Client: How can a small protein cover a patch of oily and aromatic side chains while accommodating the charged groups around it? That is the problem posed by this site on a MurR/RpiR family transcriptional regulator from Hyphomicrobiales.

The target, possibly a single domain, is: MLIAKRELILPAKLETVARVMFAEPDYVAFENSASIARRCNVSTTTLSRLAPRLGFRSFKEMQNCFRNHILDRKAQRKPS

The starting binder is: MPKLSKKELKRKAKRIFRSFRERIRANNEEEDEEEEELEELAKEMYEALQRLIDESPKFAQIMLRIFAHFSPLFLN

Predicted complex (target, then binder):
Amino acid sequence: MLIAKRELILPAKLETVARVMFAEPDYVAFENSASIARRCNVSTTTLSRLAPRLGFRSFKEMQNCFRNHILDRKAQRKPS
Amino acid sequence: MPKLSKKELKRKAKRIFRSFRERIRANNEEEDEEEEELEELAKEMYEALQRLIDESPKFAQIMLRIFAHFSPLFLN
């Protein structure tokens, strides 16, 4: 029986999602799930399944966290 | 979840990043494009997280949790 070593390489889909989440939180915060899925080249189902794996109750809950951060940041950056 | 100071957040992020890189290297005897790309992704996430800790500790704590969850996903 072959006990294969686990591959370190995630499917390209998950790597792209991780990159967008950390590099482009504004996009994640304000775009709908279909647009985000398209940018990451994944399905909306993939995004829905990923959110619980990352510790959120849903994709929407995760997005709200991003949205609150961006709105707080903009309020701090506009000194007028 | 307990509220972590900026110093504690930076220390924890560094620990997770170092562990992640060590596991990538331990599981790959050859440096190839896929290993290099995964190491670069981990570095990008870590650097973004370091900036967030200074700018928005509340959000940084959330992103730190995401970073920690991604680490095992990369190794599975």
């Amino acid at each position: 029986m072959l006990i294969a070593k686990r591959e370190l390489i995630l499917p390209a889909k998950l790597e792209t999602v991780a990159r967008v989440m950390f590099a482009e939180p504004d996009y994640v915060a304000f775009e709908n799930s279909a647009s985000i899925a398209r940018r990451c080249n994944v399905s909306t189902t993939t995004l829905s399944r990923l959110a619980p794996r990352l510790g959120f109750r849903s994709f929407k809950e995760m997005q709200n966290c991003f949205r609150n951060h961006i709105l707080d940041r903009k309020a701090q950056r506009k000194p007028s | 979840m307990p509220k972590l100071s900026k110093k504690e957040l930076k220390r924890k992020a560094k620990r997770i990043f170092r562990s992640f890189r060590e596991r990538i290297r331990a599981n790959n005897e050859e440096e190839d494009e896929e290993e290099e790309e995964l190491e670069e992704l981990a570095k990008e996430m870590y650097e973004a997280l370091q900036r967030l800790i200074d700018e928005s500790p509340k959000f940084a704590q959330i992103m730190l949790r995401i970073f920690a969850h991604f680490s095992p996903l990369f190794l599975n």

Consultant: Its third helix lies against target residues including M21, F22, L54 and F66, while its second passes the charged E15 and R19. All structures and binding effects here are computed, not measured. Each round is compared with the baseline, the best design so far.

Client: Consider F59H+L75Y. Does it raise, lower or preserve binding?

Consultant: It lowers predicted binding sharply, leaving no reliable pose. Binder F59 rests on target F66 and H69, whereas loop residue L75 only grazes target L8. A smaller, more polar ring at 59 is the likelier cause, though the changes come together.

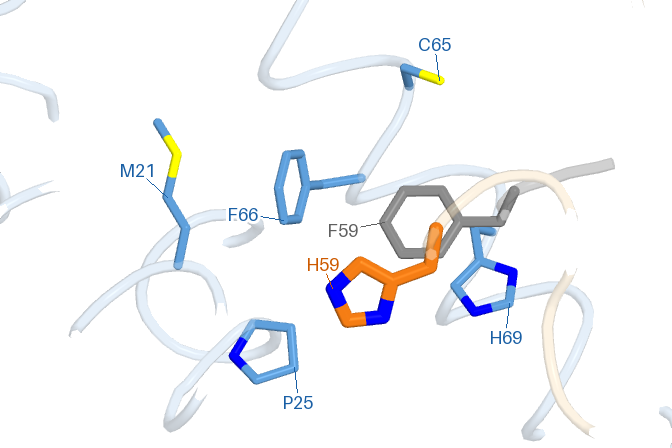
F59H near target P25, F66 and H69, with the old side chain gray, the new one orange and target residues blue. In every panel, a dashed line is a polar contact in that particular model; the text goes by what most predictions agree on, which may be fewer bonds.

Client: Does I24H+I66L+L73K+L75E make the association less stable?

Consultant: Yes, the modelled association weakens and the pose shifts. At binder 66, leucine trades target F56 and F66 for A18 and L50. Lysine at 73 loses leucine's packing on target R53, perhaps through charge repulsion. Binder F67 also leaves target F22, and neither 24 nor 75 has a steady contact.

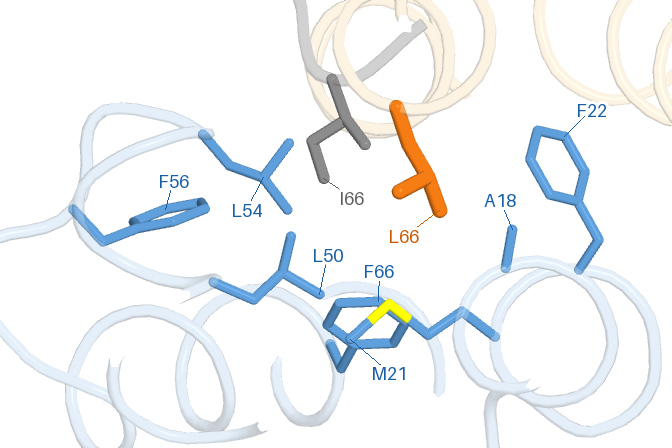
I66L among target A18, M21, F22, L50, F56 and F66.

Client: Is I24V+E34D+M63D+I66V a gain in affinity?

Consultant: No, predicted affinity drops steeply, and the binder cannot be placed with confidence. Its I24 and E34 lie outside the interface, but M63 and I66 both cover target F22 and F66. Burying a carboxylate there is probably costly, and valine may leave a gap.

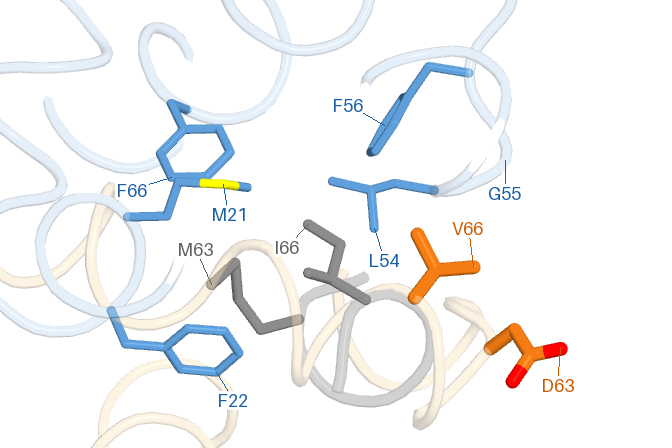
I66V+M63D laid onto the earlier pose, near target M21, F22, F56 and F66.

Client: What is your verdict on N27Q: a help, a hindrance or neither?

Consultant: Neither, by prediction. This first-helix amide has no steady target contact at either length.

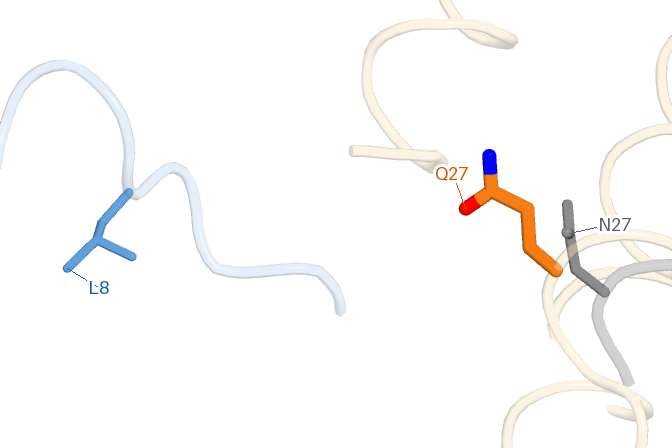
N27Q shown with target L8.

Client: Is the interaction likely to be reinforced by L75V?

Consultant: No, it is predicted to stay about as it is. Valine gives up the binder's faint touch on target L8, which apparently contributes little.

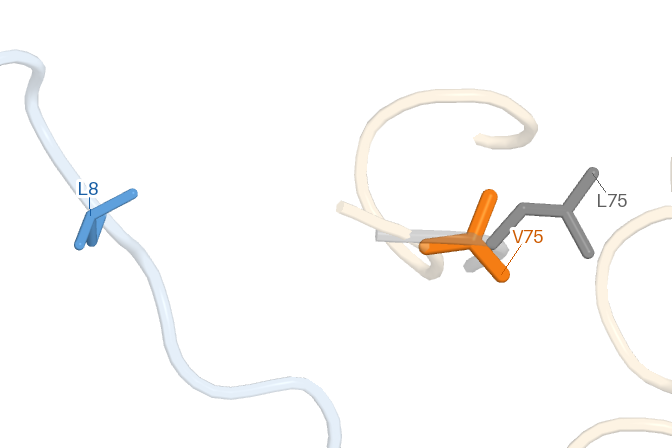
L75V shown with target L8.

Client: Consider N27E+E55A+F67L+H69S. Which way does binding go?

Consultant: Far down in the prediction, with no dependable pose. Binder F67 packs against target F22 and binder H69 against target L54, so shrinking both plausibly strips away useful nonpolar contact. Binder E55 only brushes target Q76, and N27 has no lasting partner.

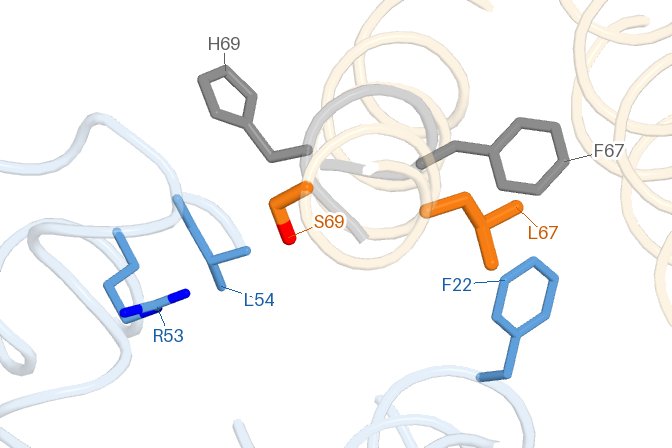
H69S+F67L beside target F22, R53 and L54.

Client: Does N76Y destabilize the association?

Consultant: No, computed stability is about the same. At the binder's tail, neither asparagine nor the larger tyrosine settles against the target.

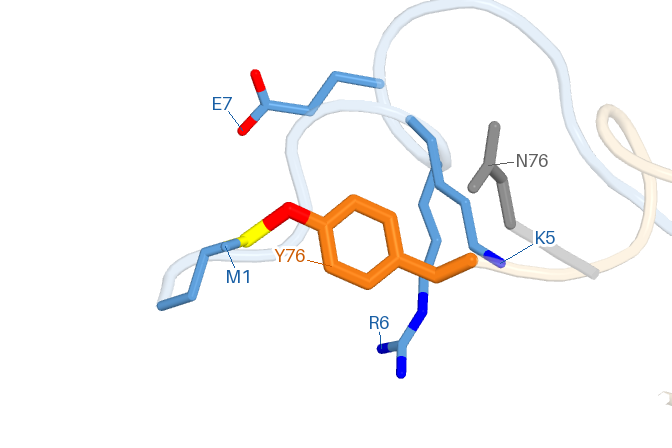
N76Y shown with target M1, K5, R6 and E7.

Client: Is N76L a gain-of-affinity substitution?

Consultant: No, predicted affinity is essentially unchanged. Leucine just reaches target E7, a poor partner for an oily side chain. The starting design remains the baseline.

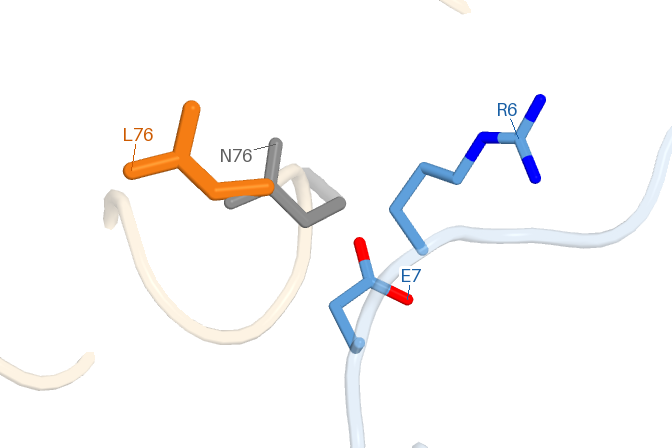
N76L near target R6 and E7.

Client: Is R65I+H69R a help, a hindrance or neither?

Consultant: A predicted help, and both changes enter the baseline. Isoleucine at binder 65 drops a glancing contact with target G55, while arginine at 69 packs on target L54 as histidine does. Arginine's long stem can cover a leucine while its charged tip stays exposed, but the contacts do not really explain the gain.

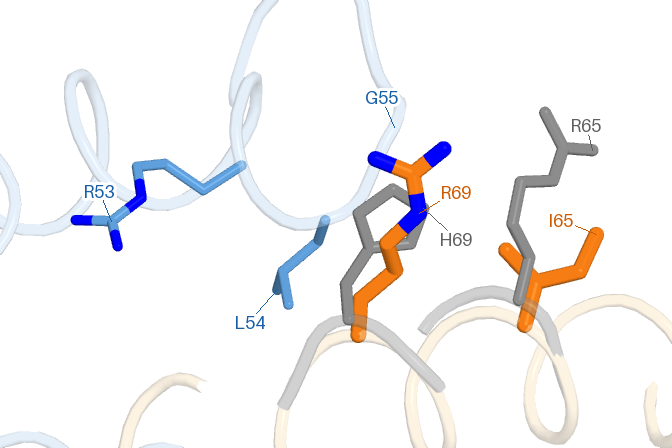
H69R+R65I beside target R53, L54 and G55.

Client: Is K58L+F67Y likely to reinforce the interaction?

Consultant: No, it is predicted to undermine it badly, and no convincing pose emerges. Binder K58 scarcely meets target H69, but F67 sits against target F22. Tyrosine's hydroxyl may lack room or a hydrogen-bond partner there, although K58L cannot be ruled out.

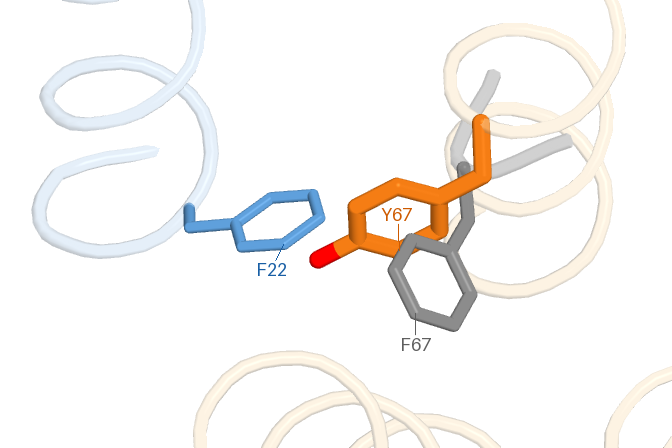
F67Y next to target F22.

Client: Consider L38W+L52M+L73M+F74V. Does it raise, lower or preserve binding?

Consultant: It lowers predicted binding, despite several new contacts. Binder W38 reaches beyond target E15 to P11 and L14, and M52 swaps a light touch on target R73 for F22 and P25. Binder M73 adds target L14, L50 and L54 to R53. Valine at 74, however, loses phenylalanine's hold on target L14 and E15, which may outweigh the rest.

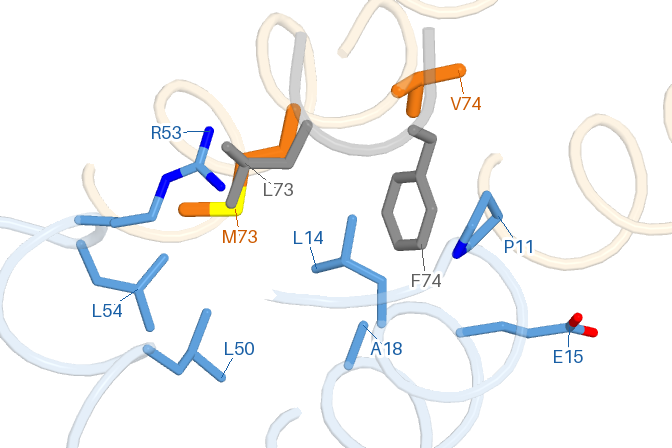
L73M+F74V near target L14, E15, L50, R53 and L54.

Client: Does E37R+S56D+F70L+F74M make the association less stable?

Consultant: No, the modelled association becomes more stable, and this is the new baseline. At binder 37, a like-charge approach to target E15 becomes a salt bridge, and binder D56 adds a salt bridge to serine's packing on target R73. Leucine at 70 keeps target A18, L50 and L54 but releases M21 and F22, while methionine at 74 keeps L14 and E15 and adds A18. Better charge matching is a plausible reason, but no change is isolated.

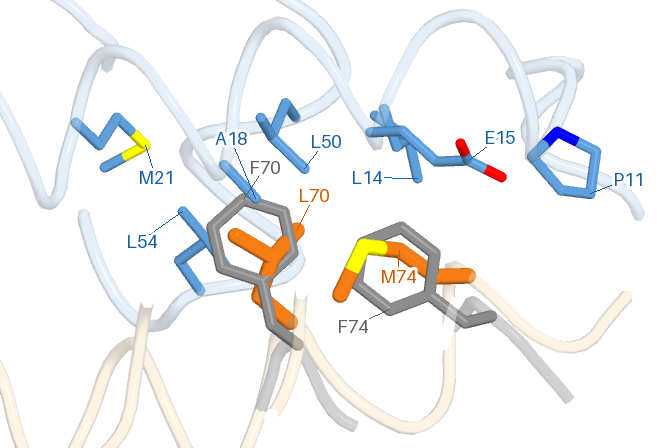
F70L+F74M among target L14, E15, A18, L50 and L54.

Client: Is R37N+R69Q a gain in affinity?

Consultant: No, it reduces predicted affinity. Asparagine at binder 37, short and neutral, loses the salt bridge to target E15, whereas glutamine at 69 still packs on target L54. That points toward the lost bridge, though both positions give up a positive charge.

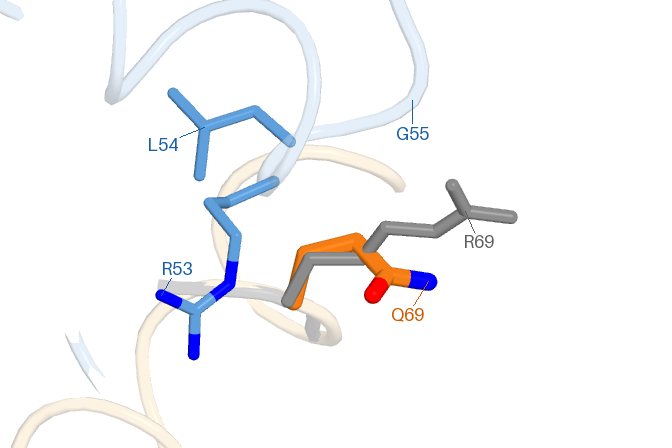
R69Q beside target R53, L54 and G55.

Client: What is your verdict on R37K+K58T+F59V+I66Y?

Consultant: A major hindrance in the prediction, with no trustworthy pose. Lysine could still pair with target E15, and binder K58 is peripheral. More suspect are removing the ring at binder 59 from target P25, F66 and H69, and pushing a bulky tyrosine into isoleucine's place among target M21, F22, F56 and F66.

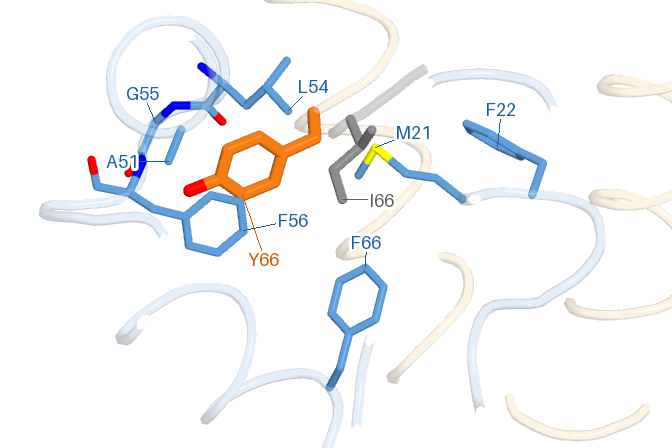
I66Y laid onto the earlier pose, among target M21, F22, F56 and F66.

Client: Is the interaction likely to be reinforced by L41M+F59Y?

Consultant: No, it is predicted to be severely undermined, and the binder's placement becomes uncertain. Binder L41 lies on target E15 and R19, presumably along their hydrocarbon stems, and methionine is more flexible. Tyrosine keeps a ring at 59 but brings a hydroxyl toward target P25, F66 and H69. Both changes look mild, and either could be responsible.

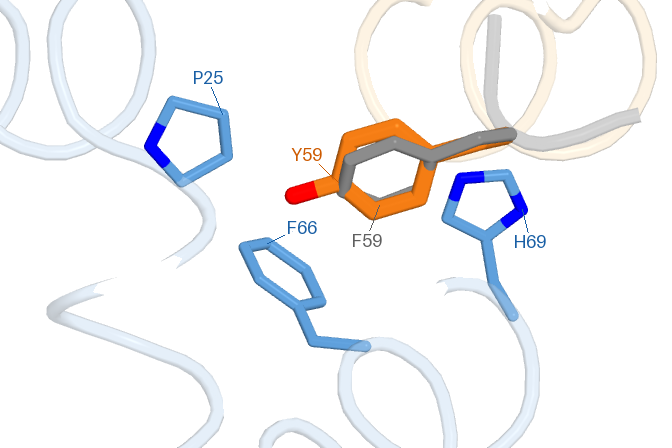
F59Y laid onto the earlier pose, near target P25, F66 and H69.

Client: Consider I62N. What happens to binding?

Consultant: Predicted binding rises, and the change joins the baseline. Isoleucine packs on target C65, while asparagine packs on target F56. Binder F59 now takes up target C65, and binder M63 reaches target M21. The gain comes even though binder D56 loses its bridge to target R73 and nears the like-charged D72. A more polar, differently shaped residue at 62 may let its neighbours seat better.

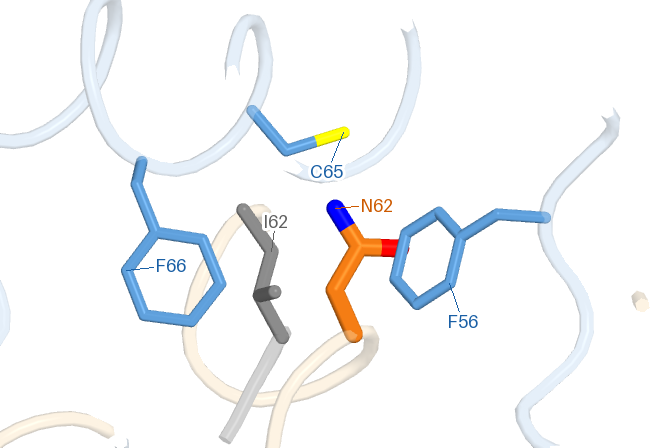
I62N near target F56, C65 and F66.

Client: Does R15E+L70F make the association less stable?

Consultant: Yes, much less stable as modelled. Leucine at binder 70 touches target L14, A18 and L54; phenylalanine leaves L14 but adds V17, M21, F22 and L50. Binder M63 loses target M21, so the ring may crowd its neighbours. Binder 15 has no steady target contact either way, yet reversing its charge could disturb the fold or the overall electrostatics.

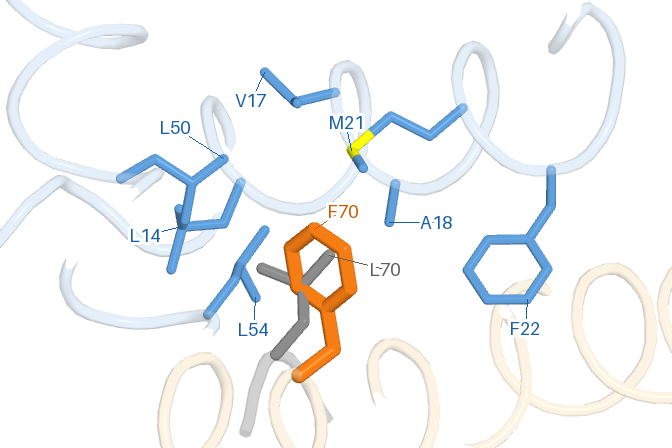
L70F among target L14, V17, A18, M21, F22, L50 and L54.

Client: Is A48D a gain-of-affinity substitution?

Consultant: No, predicted affinity falls. Binder A48 fits against target F22, which aspartate hardly touches. Binder I66 also loses that ring, and binder E44 loses its salt bridge to target R19. A carboxylate beside the aromatic surface seems to unsettle the surrounding interface.

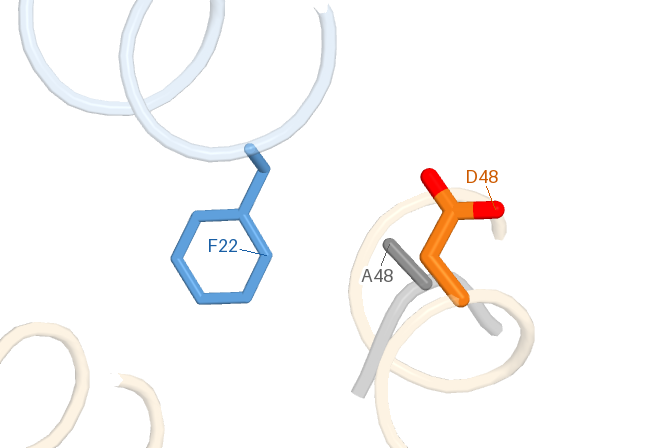
A48D next to target F22.

Client: Is R37Q+F59M+F67L+L73Y a help, a hindrance or neither?

Consultant: A large predicted hindrance, with no credible pose. Glutamine cannot keep the salt bridge to target E15. The binder also loses the ring at 59 that covers target C65, F66 and H69, and the ring at 67 against target F22. Meanwhile, tyrosine replaces the leucine lying on target L14 and R53. Any of these could contribute.

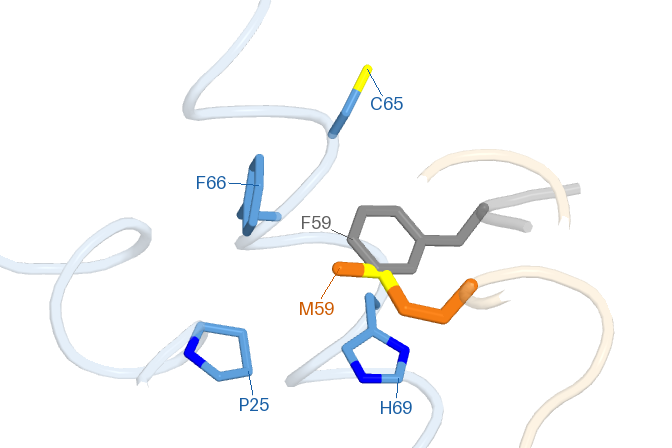
F59M near target P25, C65, F66 and H69.

Client: Which design comes out best overall?

Consultant: The one carrying E37R+S56D+I62N+R65I+H69R+F70L+F74M. It is predicted to bind far better than the start, with a confidently modelled interface.

Its sequence is: MPKLSKKELKRKAKRIFRSFRERIRANNEEEDEEEERLEELAKEMYEALQRLIDEDPKFAQNMLIIFARLSPLMLN

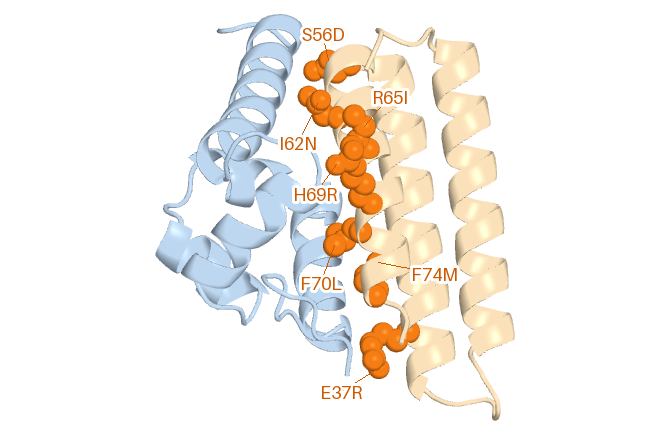
The whole final complex, with the target pale blue, the binder pale orange and side chains that differ from the start as orange spheres.

Client: So what does this target want from a binder?

Consultant: The predictions favor a close-fitting nonpolar cover for target F22 and F66, supplied by binder M45, A48, F59, M63, I66 and F67. Phenylalanine looks safest at 59 and 67, and isoleucine at 66: every design replacing them fares worse, though always alongside other changes. Around target L14 and A18, the favored design uses the aliphatic L70 and M74, with binder L73 against target L14 and R53.

Toward the edges, the predictions favor binder R37 opposite target E15, binder E44 opposite target R19, and asparagine over isoleucine at binder 62. In the final model, binder R69 packs on target L54 and hydrogen-bonds to the backbone of target R53. Binder D56 hydrogen-bonds to target H69, though it remains near the like-charged target D72.

They argue against a carboxylate at binder 48 and, less directly, against one at 63, polar rings at 59, 66 or 67, and a short side chain at 74. The single changes at binder 27, 75 and 76 offer little. Above all, the predictions favor side chains that suit their neighbours in shape and charge over those that simply touch more of the target.